# Side-chain swaps in a minibinder against a Rhizoctonia solani NmrA-like protein

The starting design was a 92-residue helical minibinder, modelled against a largely helical face of an NmrA-like domain-containing protein from Rhizoctonia solani. The structures and binding effects described here, however plausible, were computed and not measured.

Target sequence: MSTVPHRIFPSFYFENIWSFFPLKRNSDGSLVLDWFFPSDVRIPSFSVEDIGAWFIIVLKNPSTWIGKQMKLCSEILTPRDYATKLSIGLGAEVVLKEVTLSEFEALRPHVPIDVWLNIKAFWDNPSLMDEGVSPSRQLFPGVQSLEGFSKKYKEKLLASAVSA

Starting binder sequence: SDAFEAFIAIMREAFGDYDLFVMLLPGLQKAIDNLSEEDLEIFRKNPNFREVLRVFKEFYEELKKKPGDDTKDLEELLEEFRKFLRMFDDDF

Here is the predicted structure of the unmutated complex.
């Protein structure tokens, strides 16, 4: 069983940024977000740390959630949004290496197929998470944004960066 | 699929990925530590949670069988996992 496809479907874990999709670092120390994803693909995103609290919310409110699809994401972010929010949270510029849809499609034979298919599904279904119900910040005030996550884990995110 | 099915799918993936599980369990523990005993009893009676708990117990038993590693990290993880399971099953 592959664990990579589940890490980006139904939601992309922020924690992937220090594992399967690290930032790259140029020789001058600058940071690049160099994912092969199309720069405007809408990626439902979430921190694994928050999933327990969401589960508790579902269990405590069964009339709200039984039979309903829960939106398992705190934000829907494009790679462009990731570069911007990481820059703010890390306090250092993260430059996006832009990827067009055409470039993404050409990369299919050169990247892990399960990851490619999941990103393609997000691209083809930009409203994938719209039909779900998500906790509000009133119900789950501790849910993490990417900006908050990146401030919290700044050292780990920077240490995981790989040479460009 | 509904919220419980999505959560079960994520938990099964986490059980197959030690690094993901190590991050998930403390968050679950923290969320549950703030529940009353009345809330915990509601969870014990929920059929969907009982299925999730069964899967957790199976994973705990598989982790105990890991050969030969004497790392403190695994022993600490197993003890925290046991404490979590005992909140829902006194025999653990």
């Amino acid at each position: 069983m592959s664990t990579v496809p589940h890490r980006i479907f139904p939601s992309f874990y922020f924690e992937n940024i220090w594992s399967f999709f690290p930032l790259k670092r140029n020789s001058d120390g600058s940071l690049v977000l160099d994912w092969f994803f199309p720069s405007d693909v809408r990626i439902p995103s979430f921190s694994v740390e928050d999933i327990g609290a969401w589960f508790i919310i579902v269990l405590k409110n069964p009339s709200t959630w039984i039979g309903k699809q829960m939106k398992l994401c705190s934000e829907i972010l494009t790679p462009r949004d990731y570069a911007t929010k990481l820059s703010i949270g890390l306090g250092a510029e993260v430059v996006l290496k832009e990827v067009t849809l055409s470039e993404f499609e050409a990369l299919r034979p050169h990247v892990p197929i399960d990851v490619w298919l999941n990103i393609k599904a997000f691209w083809d279904n930009p409203s994938l998470m719209d039909e779900g119900v998500s906790p509000s910040r009133q119900l789950f005030p501790g849910v993490q944004s990417l900006e908050g996550f990146s401030k919290k884990y700044k050292e780990k995110l920077l240490a995981s960066a790989v040479s460009a | 699929s509904d919220a419980f099915e999505a959560f079960i799918a994520i938990m099964r993936e986490a059980f197959g990925d030690y690094d993901l599980f190590v991050m998930l369990l403390p968050g679950l523990q923290k969320a549950i530590d703030n529940l009353s005993e009345e809330d915990l009893e509601i969870f014990r009676k929920n059929p969907n949670f009982r299925e999730v708990l069964r899967v957790f117990k199976e994973f705990y038993e598989e982790l105990k069988k890991k050969p030969g590693d004497d790392t403190k990290d695994l022993e600490e993880l197993l003890e925290e996992f046991r404490k979590f399971l005992r909140m829902f099953d006194d025999d653990f």

Binder helices 1 and 2 lay across a hydrophobic stretch of the target that included Val48, Ile51, Phe55, Ile56 and Leu59. Helix 3 reached target Lys60, and helix 4 touched target Phe55 and Leu59. Each new design was made from, and compared with, the best so far, called the incumbent. All swaps were in the binder, and target residues are identified as such.

## 1. Phe7Tyr and Leu20Gln

Combining Phe7Tyr in helix 1 with Leu20Gln in helix 2 was predicted to be damaging. Phe7 had rested against target Ile51 and Phe55, and Leu20 against target Tyr13 and Val48. Both swaps put polar groups into nonpolar contacts, a plausible cost, but the variant could not be placed reliably and neither swap was isolated.

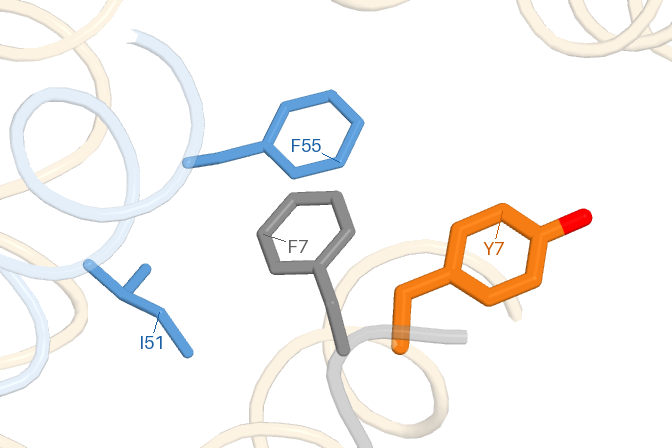
Phe7Tyr beside target Ile51 and Phe55, overlaid on the earlier pose, with the old side chain gray, the new one orange and target residues blue. Throughout, dashed lines are the polar contacts of just the one model drawn; the text follows the consensus of the predictions, so the two can differ.

## 2. Asp39Ser

Predicted affinity decreased with Asp39Ser in helix 3. Asp39 had formed a salt bridge with target Lys60, which the shorter, uncharged serine cannot reproduce. Loss of that pairing was the likely cause, although there was no dependable model of the new complex to confirm it.

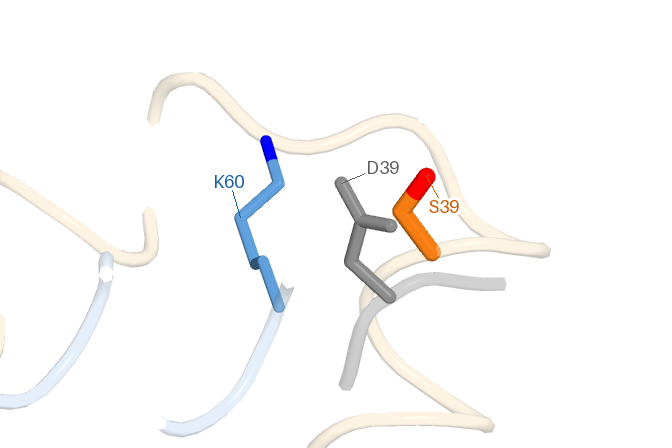
Asp39Ser near target Lys60, overlaid on the earlier pose.

## 3. Ile10Val and Asn46Val

Ile10Val in helix 1 and Asn46Val in a loop were together predicted to be damaging. Ile10 had contacted target Ile51 and Leu72, whereas Asn46 had only grazed target Leu59. The variant's placement was uncertain. A shorter side chain at position 10 may have loosened the packing, or a beta-branched valine may have suited the loop poorly.

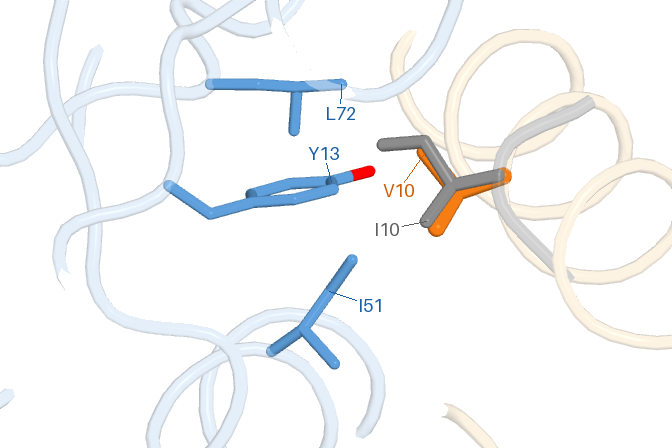
Ile10Val with target Tyr13, Ile51 and Leu72, overlaid on the earlier pose.

## 4. Ile32Val

Ile32Val in helix 2 was predicted to be tolerated, with essentially no change. Valine met target Ile56 as isoleucine had, suggesting that this hydrophobic contact did not need the extra carbon. With nothing gained, the starting design remained the incumbent.

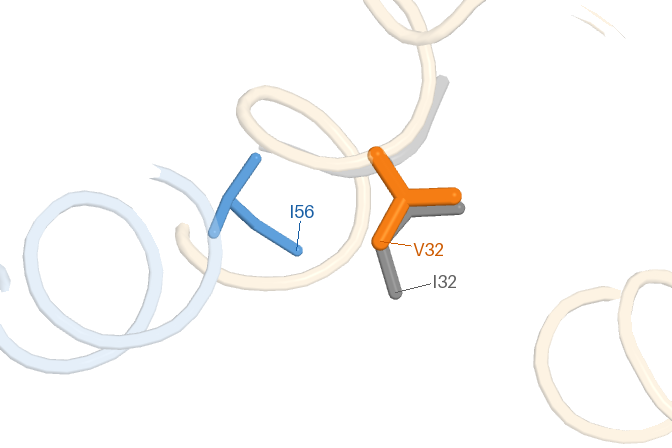
Ile32Val next to target Ile56.

## 5. Leu24Arg

The helix 2 swap Leu24Arg decreased predicted affinity and was dropped. Leu24 had sat against target Val48 and Ile51, whose aliphatic side chains offer nothing to offset the burial of a charge. Arginine was probably mismatched to this patch, though its new contacts could not be established.

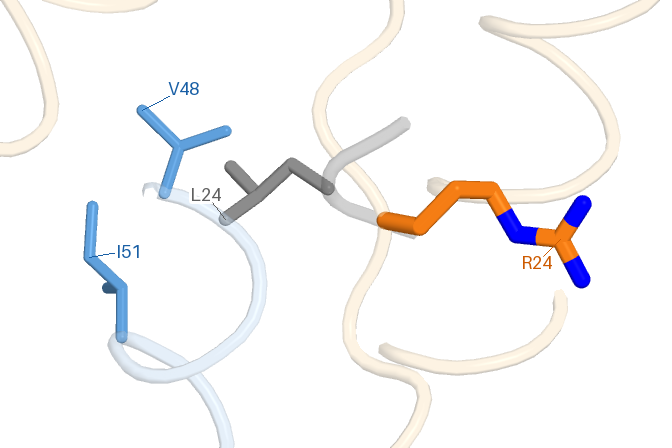
Leu24Arg with target Val48 and Ile51.

## 6. Ala14Leu

Ala14Leu in helix 1 was predicted to be advantageous, and this design became the incumbent. Alanine had made no consistent contact, whereas leucine reached target Tyr13 and Val48, apparently filling unused hydrophobic space. Nearby, Leu20 and Leu24 lost contact with target Val48, while Leu28 gained target Ile56. Farther off, Asp2 no longer met target Gly67.

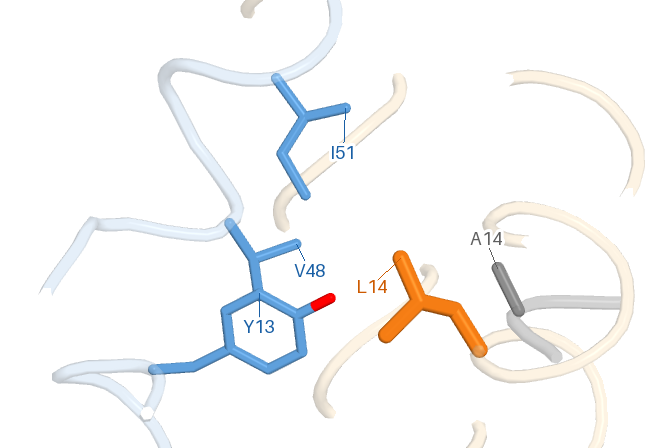
Ala14Leu among target Tyr13, Val48 and Ile51.

## 7. Phe7Trp, Asp17Val, Leu20Val and Gly27Tyr

Predicted affinity decreased sharply when Phe7Trp, Asp17Val, Leu20Val and Gly27Tyr were combined. In the incumbent, Phe7 lay against target Ile51 and Phe55, and Leu20 against target Glu15. Loop residue Asp17 only brushed target Phe20, as Gly27 in helix 2 did target Glu49. No trustworthy binding arrangement emerged for the variant. The bulky tryptophan or tyrosine may have crowded the interface, but the loss could not be assigned to any one swap.

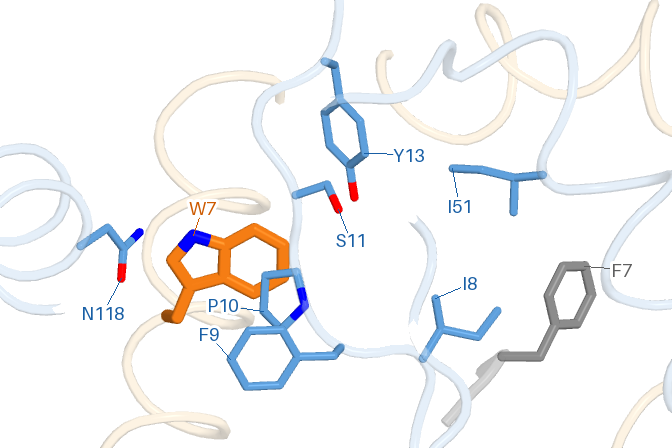
Phe7Trp overlaid on the earlier pose, with target residues including Phe9, Tyr13 and Ile51.

## 8. Ala3Val and Ala6Met

Ala3Val and Ala6Met, near the start of helix 1, increased predicted affinity, and both were carried forward. Ala3 had touched target Met70, and valine kept that contact while adding target Val58. Position 6, previously without a steady partner, now reached target Met70 too. The larger nonpolar side chains probably covered this patch more fully, though their separate contributions were unknown.

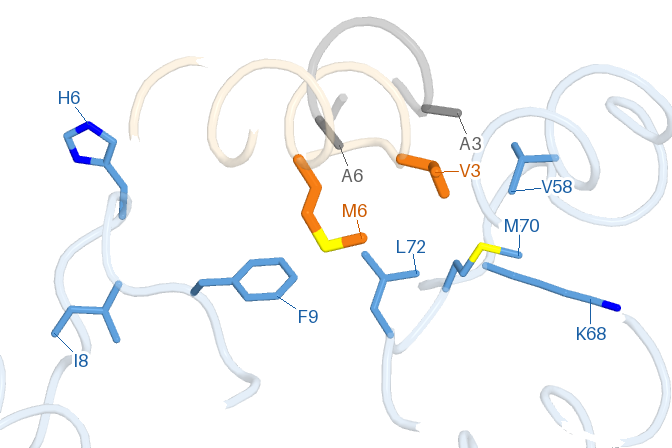
Ala3Val and Ala6Met with target residues including Val58, Lys68, Met70 and Leu72.

## 9. Phe43Ile

Predicted affinity increased with Phe43Ile in helix 3, giving a new incumbent. Both side chains contacted target Ile56, Leu59 and Lys60, so the local contacts did not explain the gain. Elsewhere, Ser1 gained a backbone hydrogen bond to target Gln69, Asp2 returned to target Gly67, and Val3 formed a backbone-to-backbone hydrogen bond with target Lys68. Phe4 and Phe49 lost target Phe55, and Leu35 lost target Lys60. The smaller side chain may have let the binder settle in a way that favored its N-terminal contacts.

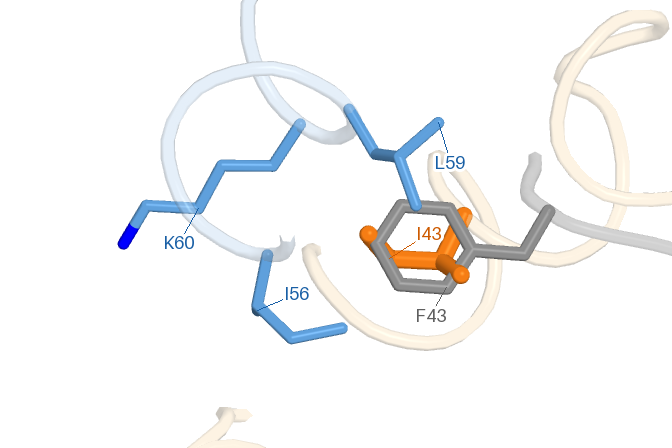
Phe43Ile beside target Ile56, Leu59 and Lys60.

## 10. Phe7Met

Phe7Met left predicted affinity about the same and was not adopted. The ring had contacted target Ile51, Trp54, Phe55, Val58 and Leu72, whereas methionine met target Phe55 and Leu59. Ile10 and Met11 gained contact with target Phe55, while Val52 lost it and Asn46 lost target Leu59. Repacking around the flexible, nonpolar methionine apparently made up for the missing ring.

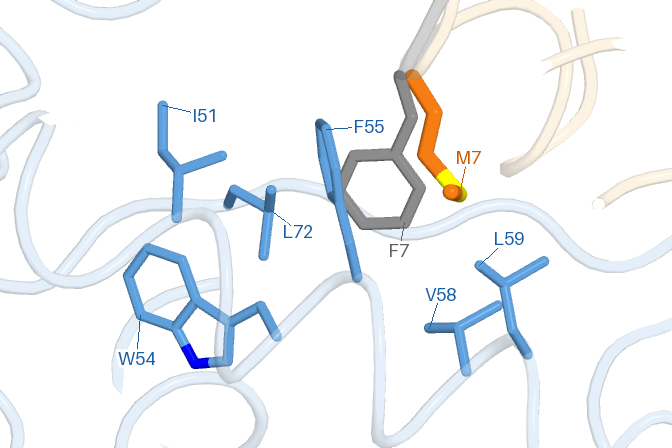
Phe7Met among target Ile51, Trp54, Phe55, Val58, Leu59 and Leu72.

## 11. Phe7Met, Ile10Met, Asp17Asn and Leu28Met

The combination of Phe7Met, Ile10Met, Asp17Asn and Leu28Met was predicted to be advantageous, and all four swaps entered the incumbent. Met7 again met target Phe55 and Leu59. Ile10 had only skimmed the surface, but Met10 lay against target Phe46, Ile51 and Phe55. Asn17 kept the loop's contact with target Phe20 and added a hydrogen bond to target Ser19, while Met28 retained leucine's partners, target Gly52 and Ile56.

Among other shifts, Leu24 regained target Val48 and Ile43 lost target Ile56. Because Phe7Met alone had been neutral, the gain presumably required at least one of the other swaps.

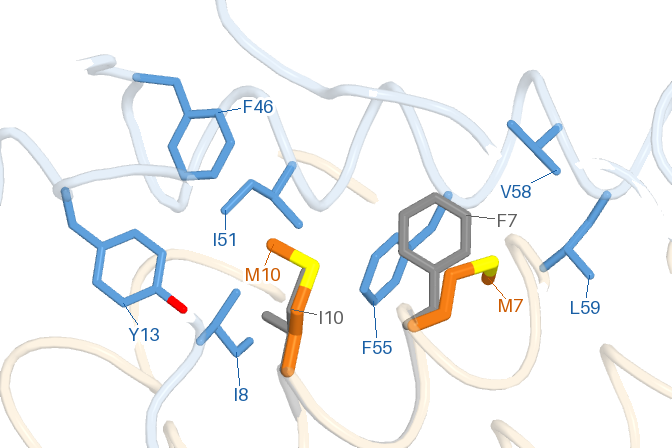
Phe7Met and Ile10Met with target residues including Phe46, Ile51, Phe55 and Leu59.

## 12. Met10Ile

The reversion Met10Ile was predicted to be tolerated, with no clear change, so Met10 stayed. Isoleucine kept target Ile51 and Phe55 but did not reach target Phe46, a contact that therefore seemed dispensable. This pointed to Asp17Asn, Leu28Met or an interplay among the swaps as the source of the preceding gain.

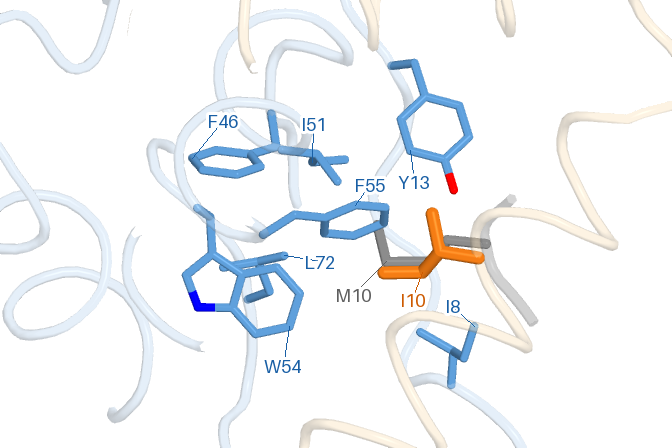
Met10Ile with target residues including Phe46, Ile51 and Phe55.

## 13. Leu20His, Met23Gly, Ile32Ala and Asn34Lys

Leu20His, Met23Gly, Ile32Ala and Asn34Lys, all in helix 2, together decreased predicted affinity. His20 kept leucine's partners and added target Val48, plus hydrogen bonds to target Asn16 and Ser19. However, Met23 had spanned target Glu15, Trp18, Val48, Glu49 and Tyr153, and glycine left only glancing contact. Ala32 scarcely reached target Ile56, and position 34 had no steady partner before or after. The hydrogen bonds from Asn17 to target Ser19 and from Asp19 to target Trp18 also disappeared. Lost packing, perhaps with glycine destabilizing the helix, probably outweighed anything histidine offered.

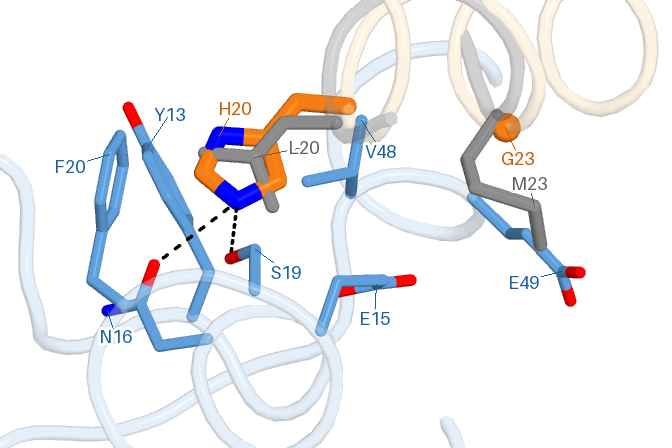
Leu20His and Met23Gly with target residues including Glu15, Asn16, Ser19, Val48 and Glu49.

## 14. Asp2Gln, Met7Thr, Asn17Arg and Leu35Glu

A design carrying Asp2Gln, Met7Thr, Asn17Arg and Leu35Glu was predicted to be severely damaging. In the loops, position 2 moved from target Gly67 to Gln69, Arg17 preserved the interactions with target Ser19 and Phe20, and Glu35 added a salt bridge to target Lys60. Thr7 kept target Phe55 but lost target Leu59. Val3 also lost its backbone hydrogen bond with target Lys68, and Phe4 parted from target Trp65. A small polar residue at position 7 may have unseated the start of helix 1, though the other swaps could have contributed.

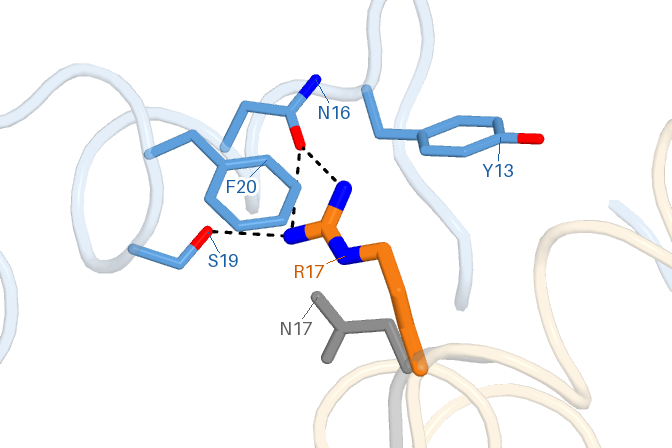
Asn17Arg near target Tyr13, Asn16, Ser19 and Phe20.

## 15. Met28Val and Ile32Glu

Met28Val with Ile32Glu, both in helix 2, caused a large decrease in predicted affinity. Val28 still touched target Gly52 and Ile56, but Glu32 gave up isoleucine's contact with target Ile56 and found no replacement. Asn17 lost its hydrogen bond to target Ser19, and Leu35 its contact with target Lys60. Since valine had been tolerated at position 32, a charge facing nonpolar surface was a likely cause, although an effect of Met28Val could not be excluded.

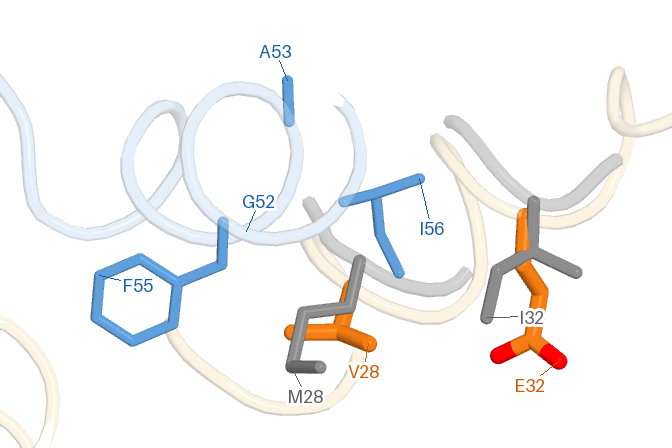
Met28Val and Ile32Glu beside target Gly52, Ala53, Phe55 and Ile56.

## 16. Met7Arg

On its own, Met7Arg was predicted to be highly damaging, and it was discarded. Methionine had lain against target Phe55 and Leu59, whereas arginine merely grazed target Gln69. Val3 lost both target Trp65 and its backbone hydrogen bond with target Lys68, and Phe4 lost target Leu59. The hydrophobic site apparently could not accommodate the charge, and the disturbance spread along helix 1.

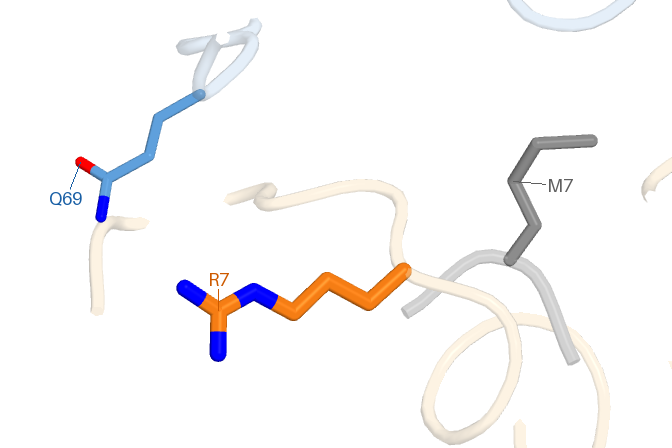
Met7Arg with target Gln69, the old binder overlaid on the new pose.

## The final design

Design 11 was the best overall, with predicted binding far better than that of the start. It carried Ala3Val, Ala6Met, Phe7Met, Ile10Met, Ala14Leu, Asp17Asn, Leu28Met and Phe43Ile, and its interface was modelled with confidence.

Final binder sequence: SDVFEMMIAMMRELFGNYDLFVMLLPGMQKAIDNLSEEDLEIIRKNPNFREVLRVFKEFYEELKKKPGDDTKDLEELLEEFRKFLRMFDDDF

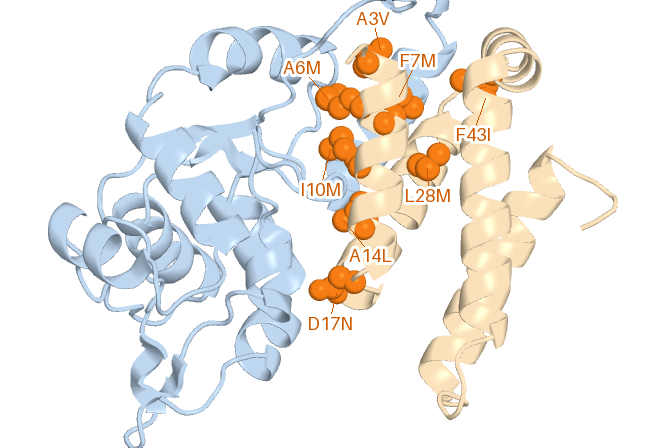
The final complex, with the target pale blue, the binder pale orange and side chains that differ from the start shown as orange spheres.

## What this target wants from a binder

The predictions favored broad nonpolar coverage of the target surface from Val48 to Leu59, supplied mainly by binder positions 4, 7, 10, 14, 23, 24, 28, 32 and 43. Exact shape was often negotiable: phenylalanine or methionine served at position 7, isoleucine or methionine at 10, and isoleucine or valine at 32. Larger hydrophobic residues were favored over alanine at position 14 and at positions 3 and 6 as a pair, whereas position 43 did better with isoleucine than phenylalanine.

Around this core, the predictions favored keeping Asp39 paired with target Lys60. Hydrogen bonds from the binder's N-terminus to target Lys68 and Gln69, and from Asn17 to target Ser19, accompanied gains, though their own contributions were not isolated.

The clearest things to avoid were arginine at position 7 or 24 and serine in place of Asp39. Combined swaps also argued, less directly, against polar or oversized residues at position 7, glycine at 23 and a charge at 32. Added hydrogen bonds or a new salt bridge did not rescue predicted affinity in designs that gave up hydrophobic packing in the core.